# Recognition of a DUF2237 domain-containing protein by a minibinder

The target was a DUF2237 domain-containing protein.

Target sequence: MKFILLLPIFSLIMSINANDDDKNVFGNPLEVCCTEPLTGFYRNGYCSTGPSDHGRHVVCATVTQEFLDHSKAVGNDLSTRRPEYNFPGLKHGDCWCLCVLRWKAALQRGIAPPVNLAATHQRALDVVPLETLQQYDNSTGFCQNRDECPDR

Starting binder sequence: QKEEMYEFMRRLGFTPDEIAEIMFDAFETGIINYEDFENGRVSDDSWEDFIEYVEDYFREFRRRRRR

Modelled complex:
């Protein structure tokens, strides 16, 4: 029982099909969050998740300086470069797949960063209602009155 | 404490890059507090949570593919 050797092509096809299993908060295929910095629990640019992702890195957010300062103050420092952990450090305007409970905690403090809903995994809805996430969509009114909103 | 955590992951066959990412994800989730880790003050409960986290990572990582 050997399917010998078109393995490279077969592997590529399987990778493409695997992306269809991850859905965004709208039930559509999950879109890329960002690749610079290279984000995601799997470090593949997607806010995809799996059984070992205890943090549920499912919210594609564009971090603000206010969020980064808050995160540092509460023990989740995302602004300091940590080469020993392969972490580049984030700046205002960078995107990152945030742990959903960290995003929710920022929301409760009134400082949640804007989100890209098409790149936010549907598992975020286990914690935060869709209509709440929609209030922070980059393409809605949340960012229209703030200098911190990213170009993307 | 640090060396024990690293030796545990090395025995499971993780590479240094994988270990770096596992540790950062543990800090992001709050399983391990960064300051407690750096100062050798990780509680037994956090240790047990970390072991479970790494074992789940190991099981998923053995499934191949990149998601």
């Amino acid at each position: 029982m050997k399917f010998i050797l078109l393995l490279p092509i077969f592997s590529l096809i399987m990778s493409i099909n695997a992306n269809d299993d991850d859905k965004n908060v709208f039930g559509n295929p999950l879109e890329v969050c960002c690749t610079e910095p290279l984000t995601g629990f799997y470090r593949n640019g997607y806010c995809s998740t799996g059984p070992s992702d205890h943090g549920r890195h499912v919210v594609c957010a564009t971090v603000t300086q206010e969020f980064l300062d808050h995160s540092k103050a509460v023990g989740n420092d995302l602004s300091t470069r940590r080469p020993e952990y392969n972490f580049p450090g984030l700046k205002h305007g960078d995107c990152w797949c945030l742990c959903v409970l960290r995003w929710k905690a920022a929301l409760q403090r009134g400082i949640a960063p804007p989100v890209n809903l098409a790149a936010t995994h549907q598992r975020a809805l286990d914690v935060v209602p869709l209509e709440t996430l929609q209030q922070y969509d980059n393409s809605t009114g949340f960012c229209q009155n703030r200098d911190e909103c990213p170009d993307r | 404490q640090k060396e024990e955590m690293y030796e545990f992951m090395r025995r499971l066959g993780f590479t240094p890059d994988e270990i770096a990412e596992i540790m950062f994800d543990a800090f992001e989730t709050g399983i391990i507090n960064y300051e407690d880790f750096e100062n050798g003050r990780v509680s037994d409960d956090s240790w047990e949570d970390f072991i479970e986290y790494v074992e789940d990572y190991f099981r998923e990582f053995r499934r191949r593919r990149r998601r």

All structures and binding outcomes here were predicted by a computer model, not measured.

## 1. A20L and E60L

With A20L and E60L, the binder was predicted to bind far worse than the starting design, which remained the template (the best design so far). Binder Ala20 had rested against target Tyr85 and Asn86, while binder Glu60 had hydrogen-bonded to target Tyr42 and to the side chain and backbone of Ser52. The variant could not be placed reliably. Leucine may have crowded the first site and could not supply the hydrogen bonds at the second, but this step did not separate the effects.

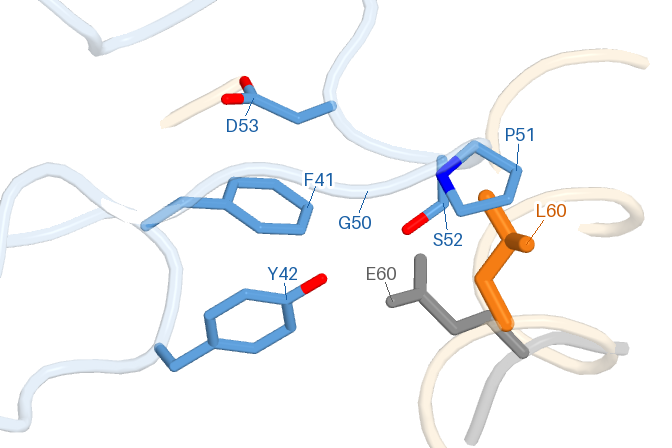
E60L overlaid on the earlier pose, with the old side chain gray, the new one orange, and target residues including Tyr42 and Ser52 blue. Throughout, dashed lines are the polar contacts of just the one model drawn; the text goes by what most predictions agree on, which may be fewer bonds.

## 2. T29S

T29S improved predicted binding and was carried into the template. Thr29, in the binder's second helix, had lain against target Gly55; serine only grazed target Gly55, Cys99 and Arg102. A hydrogen bond from binder Glu38 to target Tyr85 also disappeared. Removing a methyl group may have eased the fit against the target loop, although the contacts offered no clear explanation.

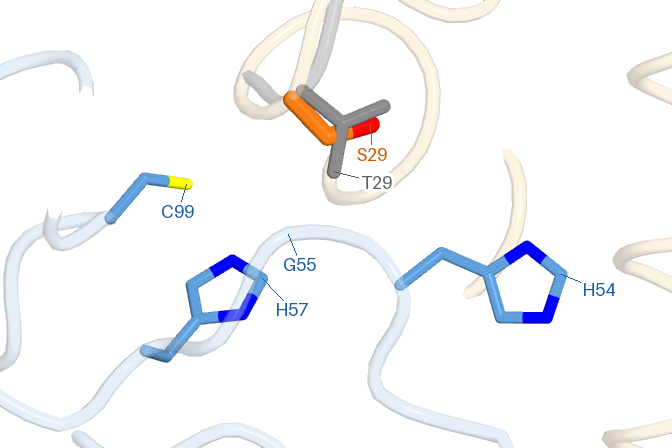
T29S beside target His54, Gly55, His57 and Cys99.

## 3. E28H and F37W

The pair E28H and F37W was disfavored by the calculation and dropped. Binder Glu28 had hydrogen-bonded to target His57 and Trp96. Histidine bonded instead to target Asn76 and the backbone of Cys99, keeping the backbone hydrogen bond to Arg102. Binder position 37, in the third helix, stayed at the fringe of target Tyr85. The exchange of partners at position 28 seemed the likelier cause, though neither edit was tested alone.

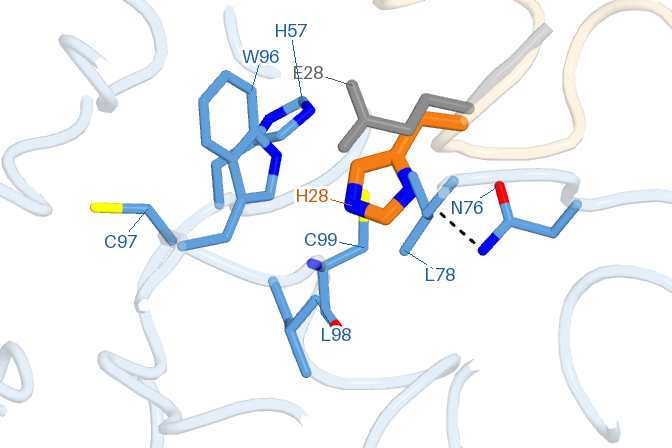
E28H among target His57, Asn76, Leu78, Trp96 and Cys99.

## 4. S29W and E60Y

Together, S29W and E60Y were predicted to weaken binding greatly, and the template stood. No dependable complex emerged. Tryptophan may have been too large for the space near target Gly55, and tyrosine a poor substitute for the carboxylate that linked target Tyr42 and Ser52. Either could have accounted for the loss.

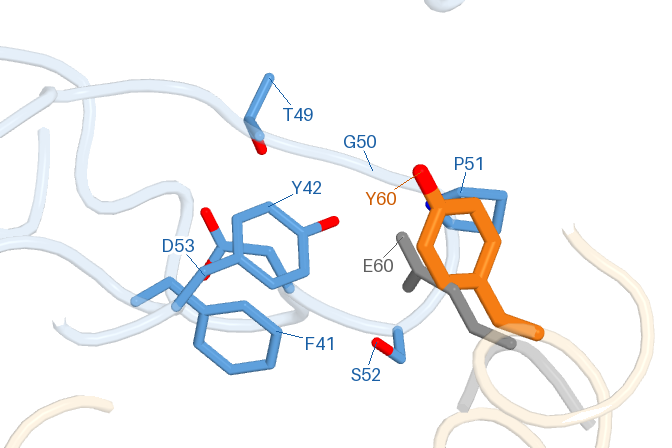
E60Y superimposed on the earlier pose, near target Tyr42, Gly50, Pro51 and Ser52.

## 5. E28Q and F37L

Predicted binding was essentially unchanged by E28Q and F37L, and neither was kept. Binder Gln28 retained the hydrogen bonds to target Trp96 and Arg102 and the contact with Leu78, but lost the bond to His57. Binder Leu37 made no lasting contact, while binder Tyr34 settled against target Tyr85. A negative charge at position 28 thus appeared dispensable in this pairing, perhaps because the amide preserved glutamate's shape and some of its bonding.

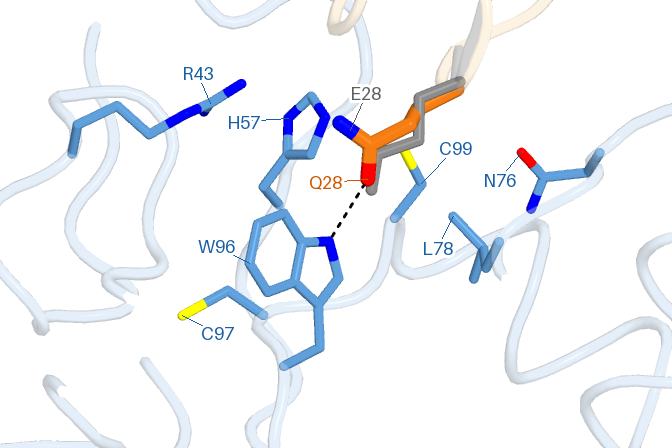
E28Q with target Arg43, His57, Leu78 and Trp96.

## 6. A20G and E52K

The variant carrying A20G and E52K was predicted to bind about as well as the template, which was retained. Glycine only skimmed target Glu84 and Tyr85, whereas alanine had fitted against Tyr85 and Asn86. Target Asn86 switched its hydrogen bond from binder Asp17 to binder Glu21. In the binder's fourth helix, Lys52 gave up the marginal contact that glutamate had made with target His54.

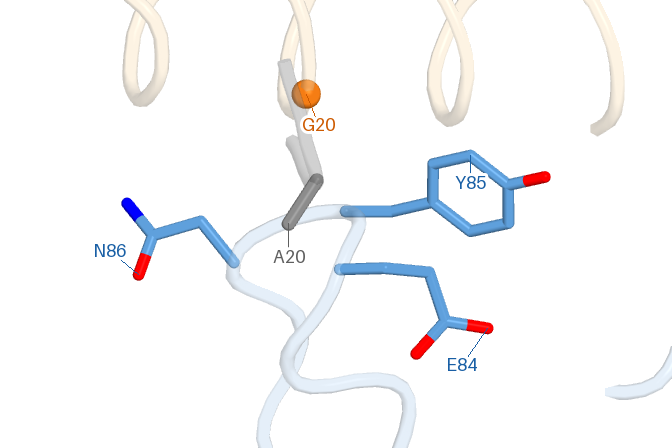
A20G beside target Glu84, Tyr85 and Asn86.

## 7. A20G

On its own, A20G reduced predicted binding and was discarded. The close fit against target Tyr85 and Asn86 was again lost, as was binder Asp17's hydrogen bond to Asn86, this time without a replacement. Binder Glu28 also left target Leu78. Alanine's methyl group probably helped both to seat and to stiffen the helix; in step 6, E52K may have offset its loss indirectly.

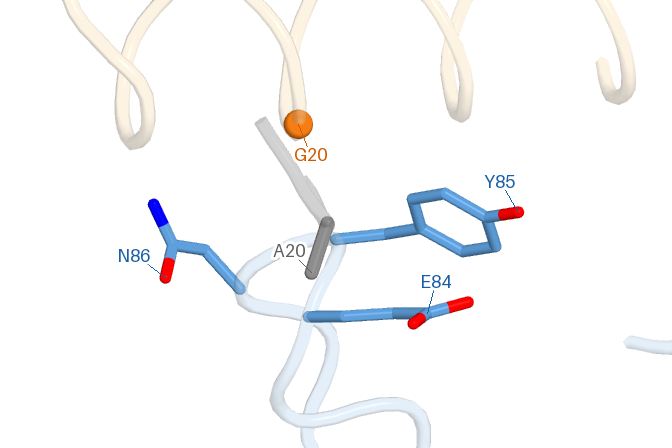
A20G facing target Glu84, Tyr85 and Asn86.

## 8. Y53F

Y53F made no appreciable difference to predicted binding and was not adopted. Phenylalanine lay against target Phe41 and His54 as tyrosine had, although binder Phe24 lost contact with target Leu78. The ring, rather than its hydroxyl, appeared to do the work at this fourth-helix position.

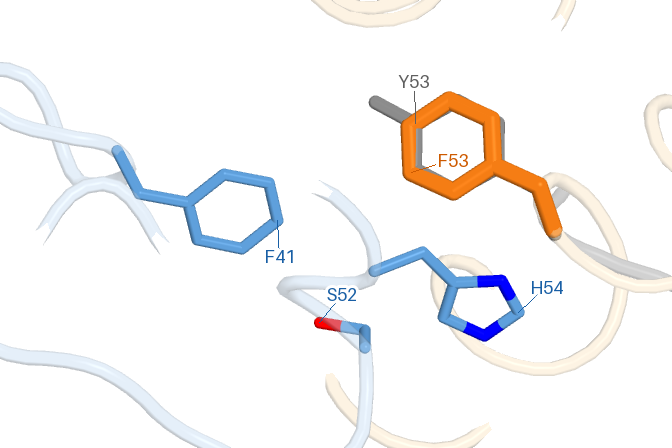
Y53F with target Phe41, Ser52 and His54.

## 9. E60L

The single edit E60L was predicted to weaken binding, so the template kept glutamate. Leucine touched target Pro51 and Ser52 but forfeited the hydrogen bonds to Tyr42 and Ser52. Binder Tyr53 also parted from target Phe41, and binder Asp56 from target Ser52, suggesting that Glu60 helped hold the fourth helix in place. The loss was milder than in step 1, which hinted at an added cost from A20L, though the templates differed.

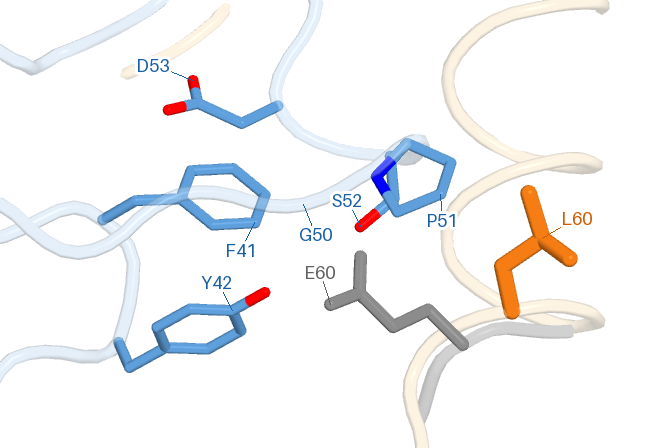
E60L near target Tyr42, Pro51 and Ser52.

## 10. F27I

The calculation disfavored F27I, and it was set aside. Like phenylalanine, isoleucine leaned on target Tyr85. It also gained a backbone hydrogen bond to target Arg102, and binder Ser29 gained a bond to the backbone of target Gly55. These contacts did not explain the decline. A flat ring may have matched Tyr85 better, or the β-branched side chain may have suited the helix less well.

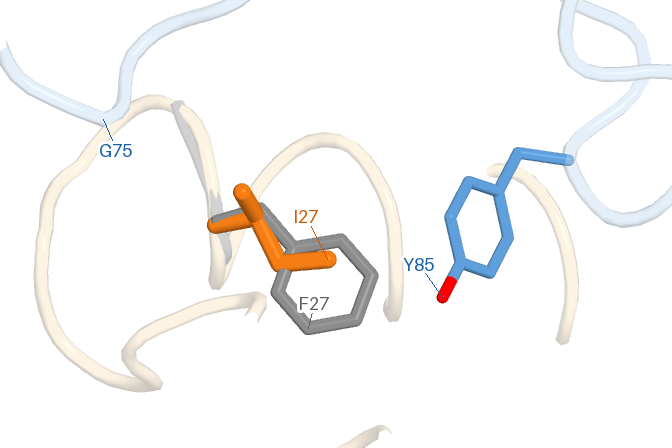
F27I with target Gly75 and Tyr85.

## 11. D25M and Y34Q

D25M and Y34Q left predicted binding about level, and the template stayed. Binder Met25 kept aspartate's contacts with target Phe41 and His57 but not its salt bridge to Arg43, which paired with binder Glu28 instead. Binder Gln34 lost tyrosine's hydrogen bond and close contact with target Arg82.

Elsewhere, binder Ser29 bonded to the backbone of target Gly55, binder Glu28 left target Leu78, and binder Glu38 approached the like-charged target Glu84. Gains and losses may have cancelled.

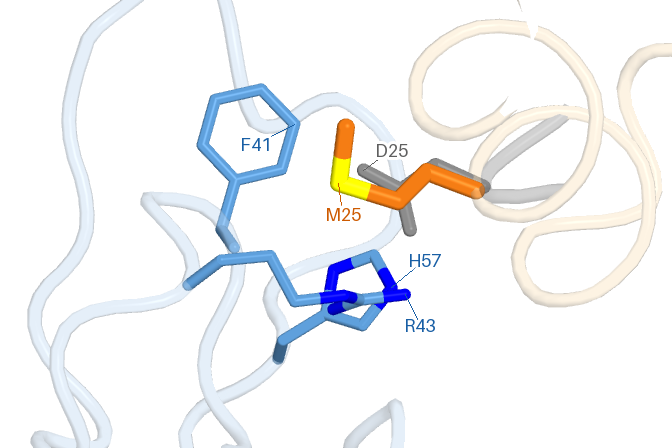
D25M among target Phe41, Arg43 and His57.

## 12. F24M and E60G

Predicted binding fell sharply with F24M and E60G, and the pair was rejected. Binder Phe24 had nestled among target Leu78, Tyr85 and Phe87, but the variant's placement was too uncertain for new contacts to be read. Glycine removed the hydrogen-bonding side chain at position 60 and may have loosened the helix. This step could not assign a share to F24M.

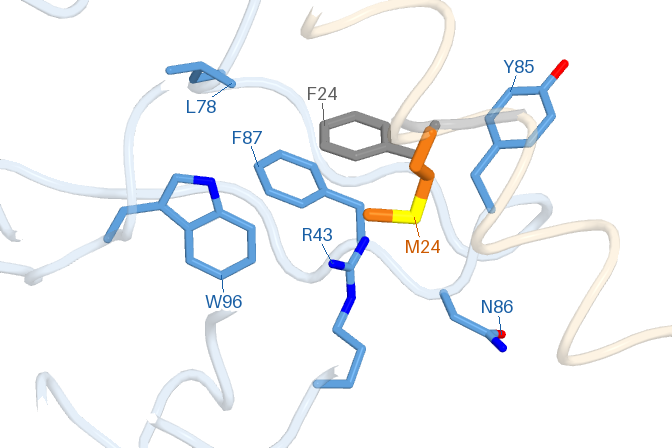
F24M laid over the earlier pose, near target Leu78, Tyr85 and Phe87.

## 13. A20I and E21Y

The combination of A20I and E21Y was strongly disfavored by the calculation and went no further. Binder Ala20 had sat against target Tyr85 and Asn86, and binder Glu21 against target Arg43. With both enlarged, the model found no convincing binding arrangement. Crowding at position 20 would have been consistent with step 1, but a penalty from the tyrosine could not be excluded.

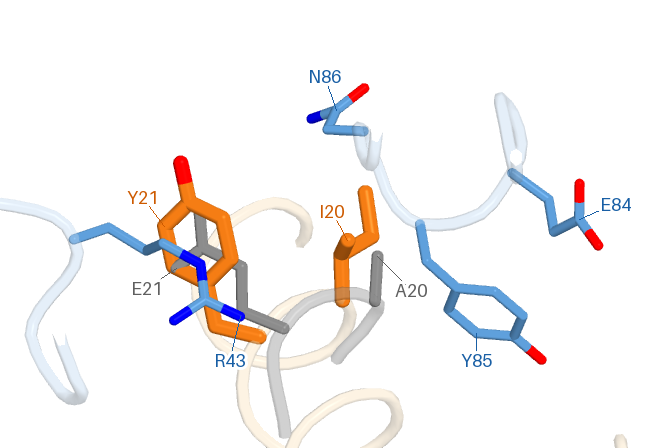
A20I and E21Y with target Arg43, Glu84, Tyr85 and Asn86.

## 14. E60M

With E60M, the binder was predicted to bind worse, and the edit was dropped. Methionine reached target Ser52 but made none of glutamate's hydrogen bonds, and binder Tyr53 again lost contact with target Phe41. As with leucine, nonpolar contact seemed unable to replace a carboxylate that accepted bonds from hydroxyl and backbone groups.

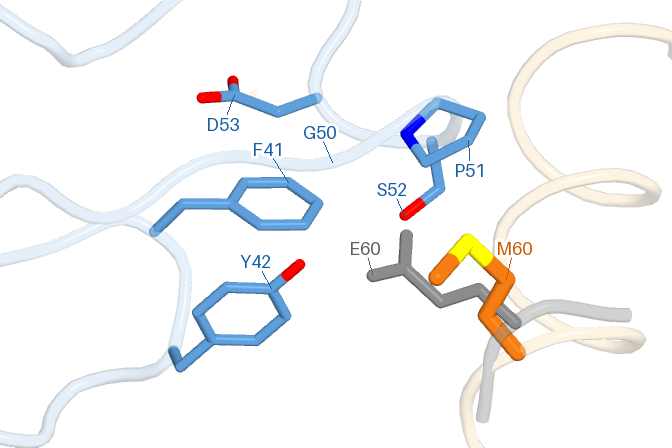
E60M beside target Phe41, Tyr42 and Ser52.

## 15. F24M and D25N

F24M and D25N together were predicted to strengthen binding, and both entered the template. Binder Met24 stayed against target Tyr85 and Phe87 while releasing Leu78. Binder Asn25 kept its contacts with target Phe41 and His57, and traded the salt bridge to Arg43 for hydrogen bonds to Arg43, His57 and the Phe41 backbone.

Binder Glu28 took over the salt bridge and moved from target Leu78 toward His57 and Trp96, while binder Glu60 fitted less closely against target Ser52. An amide, able both to donate and to accept hydrogen bonds, may have suited this polar cluster better than a carboxylate did, but neither edit could be credited alone. The acceptance of Met24 here pointed to E60G as the likelier liability in step 12.

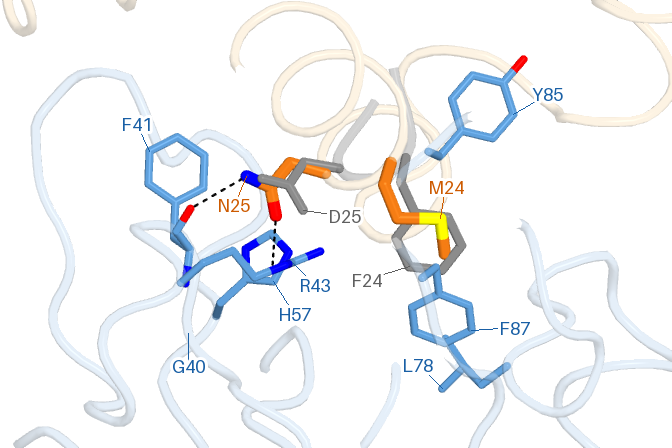
D25N and F24M among target Phe41, Arg43, His57, Tyr85 and Phe87.

## 16. D17K and E21I

The calculation was largely indifferent to D17K and E21I, so the template was kept. Binder Lys17 only brushed target Asn86, to which aspartate had hydrogen-bonded. Binder Ile21 lay along target Arg43 as glutamate had. The bond to Asn86 appeared expendable, unless isoleucine had compensated for it.

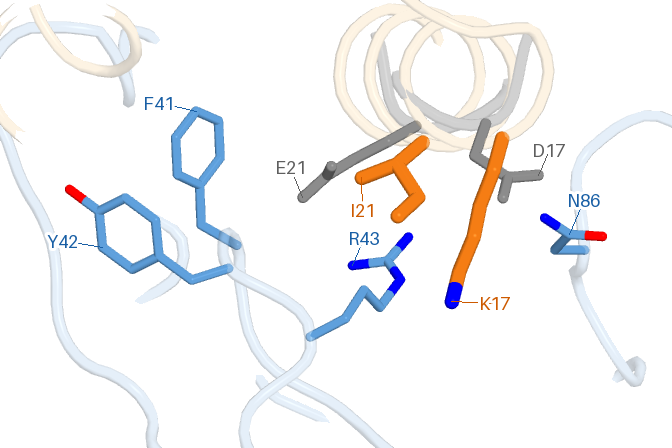
E21I and D17K with target Phe41, Tyr42, Arg43 and Asn86.

## 17. E21I

E21I alone left predicted binding much the same and was not carried forward. Contact with target Arg43 persisted, and binder Ala20 regained contact with target Asn86. Position 21 seemed not to need a charge, and comparison with step 16 suggested that D17K had cost little.

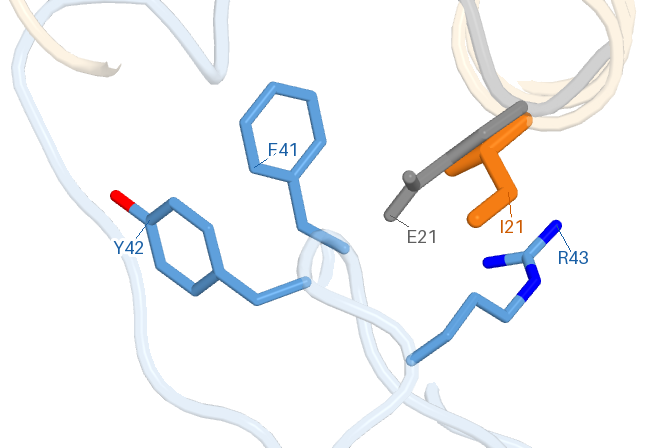
E21I beside target Phe41, Tyr42 and Arg43.

## 18. F27W

Predicted binding was reduced by F27W, and phenylalanine stayed. Tryptophan preserved the contact with target Tyr85 and the backbone hydrogen bond to target Arg102, but binder Tyr34 no longer rested on Tyr85. The larger ring may have disturbed its neighbors around that tyrosine. Taken with F27I, this suggested a site sensitive to both size and shape.

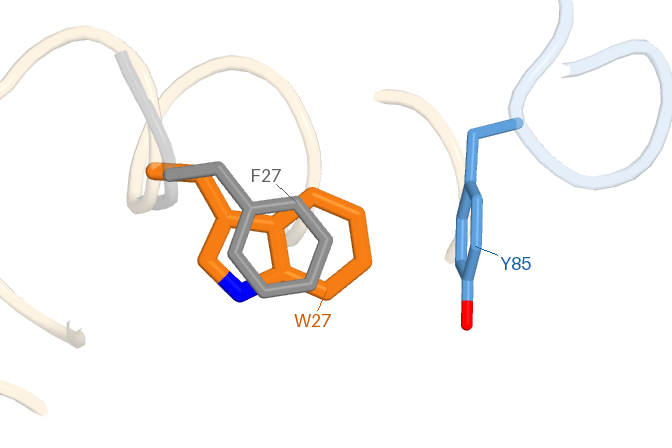
F27W next to target Tyr85.

## What the predictions favored

The best design overall came from step 15 and differed from the start by F24M, D25N and T29S. It was predicted to bind better than the starting design, and its interface was modelled with confidence.

Final binder sequence: QKEEMYEFMRRLGFTPDEIAEIMMNAFESGIINYEDFENGRVSDDSWEDFIEYVEDYFREFRRRRRR

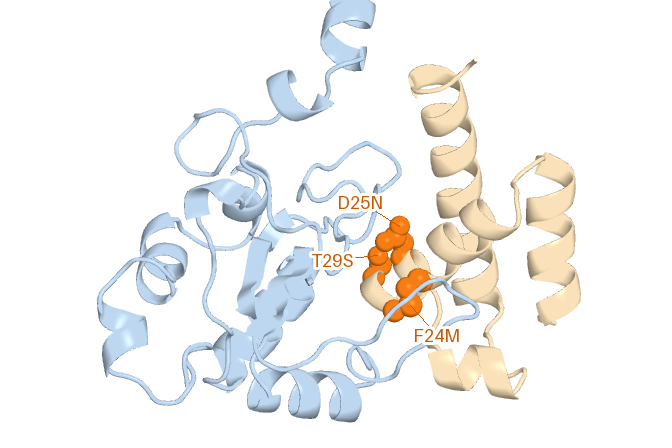
The final complex, with the target pale blue, the binder pale orange, and the side chains changed by F24M, D25N and T29S as orange spheres.

The predictions favored a binder whose second helix met target Tyr85 with well-fitted nonpolar side chains: a small Ala20, Met23, Met24 and an aromatic Phe27. The same helix offered polar groups to target Arg43, His57 and Trp96, through an amide at position 25 (favored jointly with Met24) and glutamate at 28, where glutamine was tolerated in a paired edit. Serine was preferred to threonine at 29.

On the binder's fourth helix, the calculation favored Glu60 for its apparent anchoring to target Tyr42 and Ser52, and accepted either tyrosine or phenylalanine at 53. Binder Tyr34, Asp56, Tyr57 and Arg64 completed the interface but were not tested individually, while positions 17 and 21 tolerated the loss of their negative charges.

The changes to avoid, by these predictions, were replacing Glu60 with a side chain unable to reproduce its hydrogen bonds, putting isoleucine or tryptophan at 27, and using glycine alone at 20. Bulky residues at 20 or 29, tyrosine at 21 and histidine at 28 also looked unfavorable, although that evidence came only from paired edits.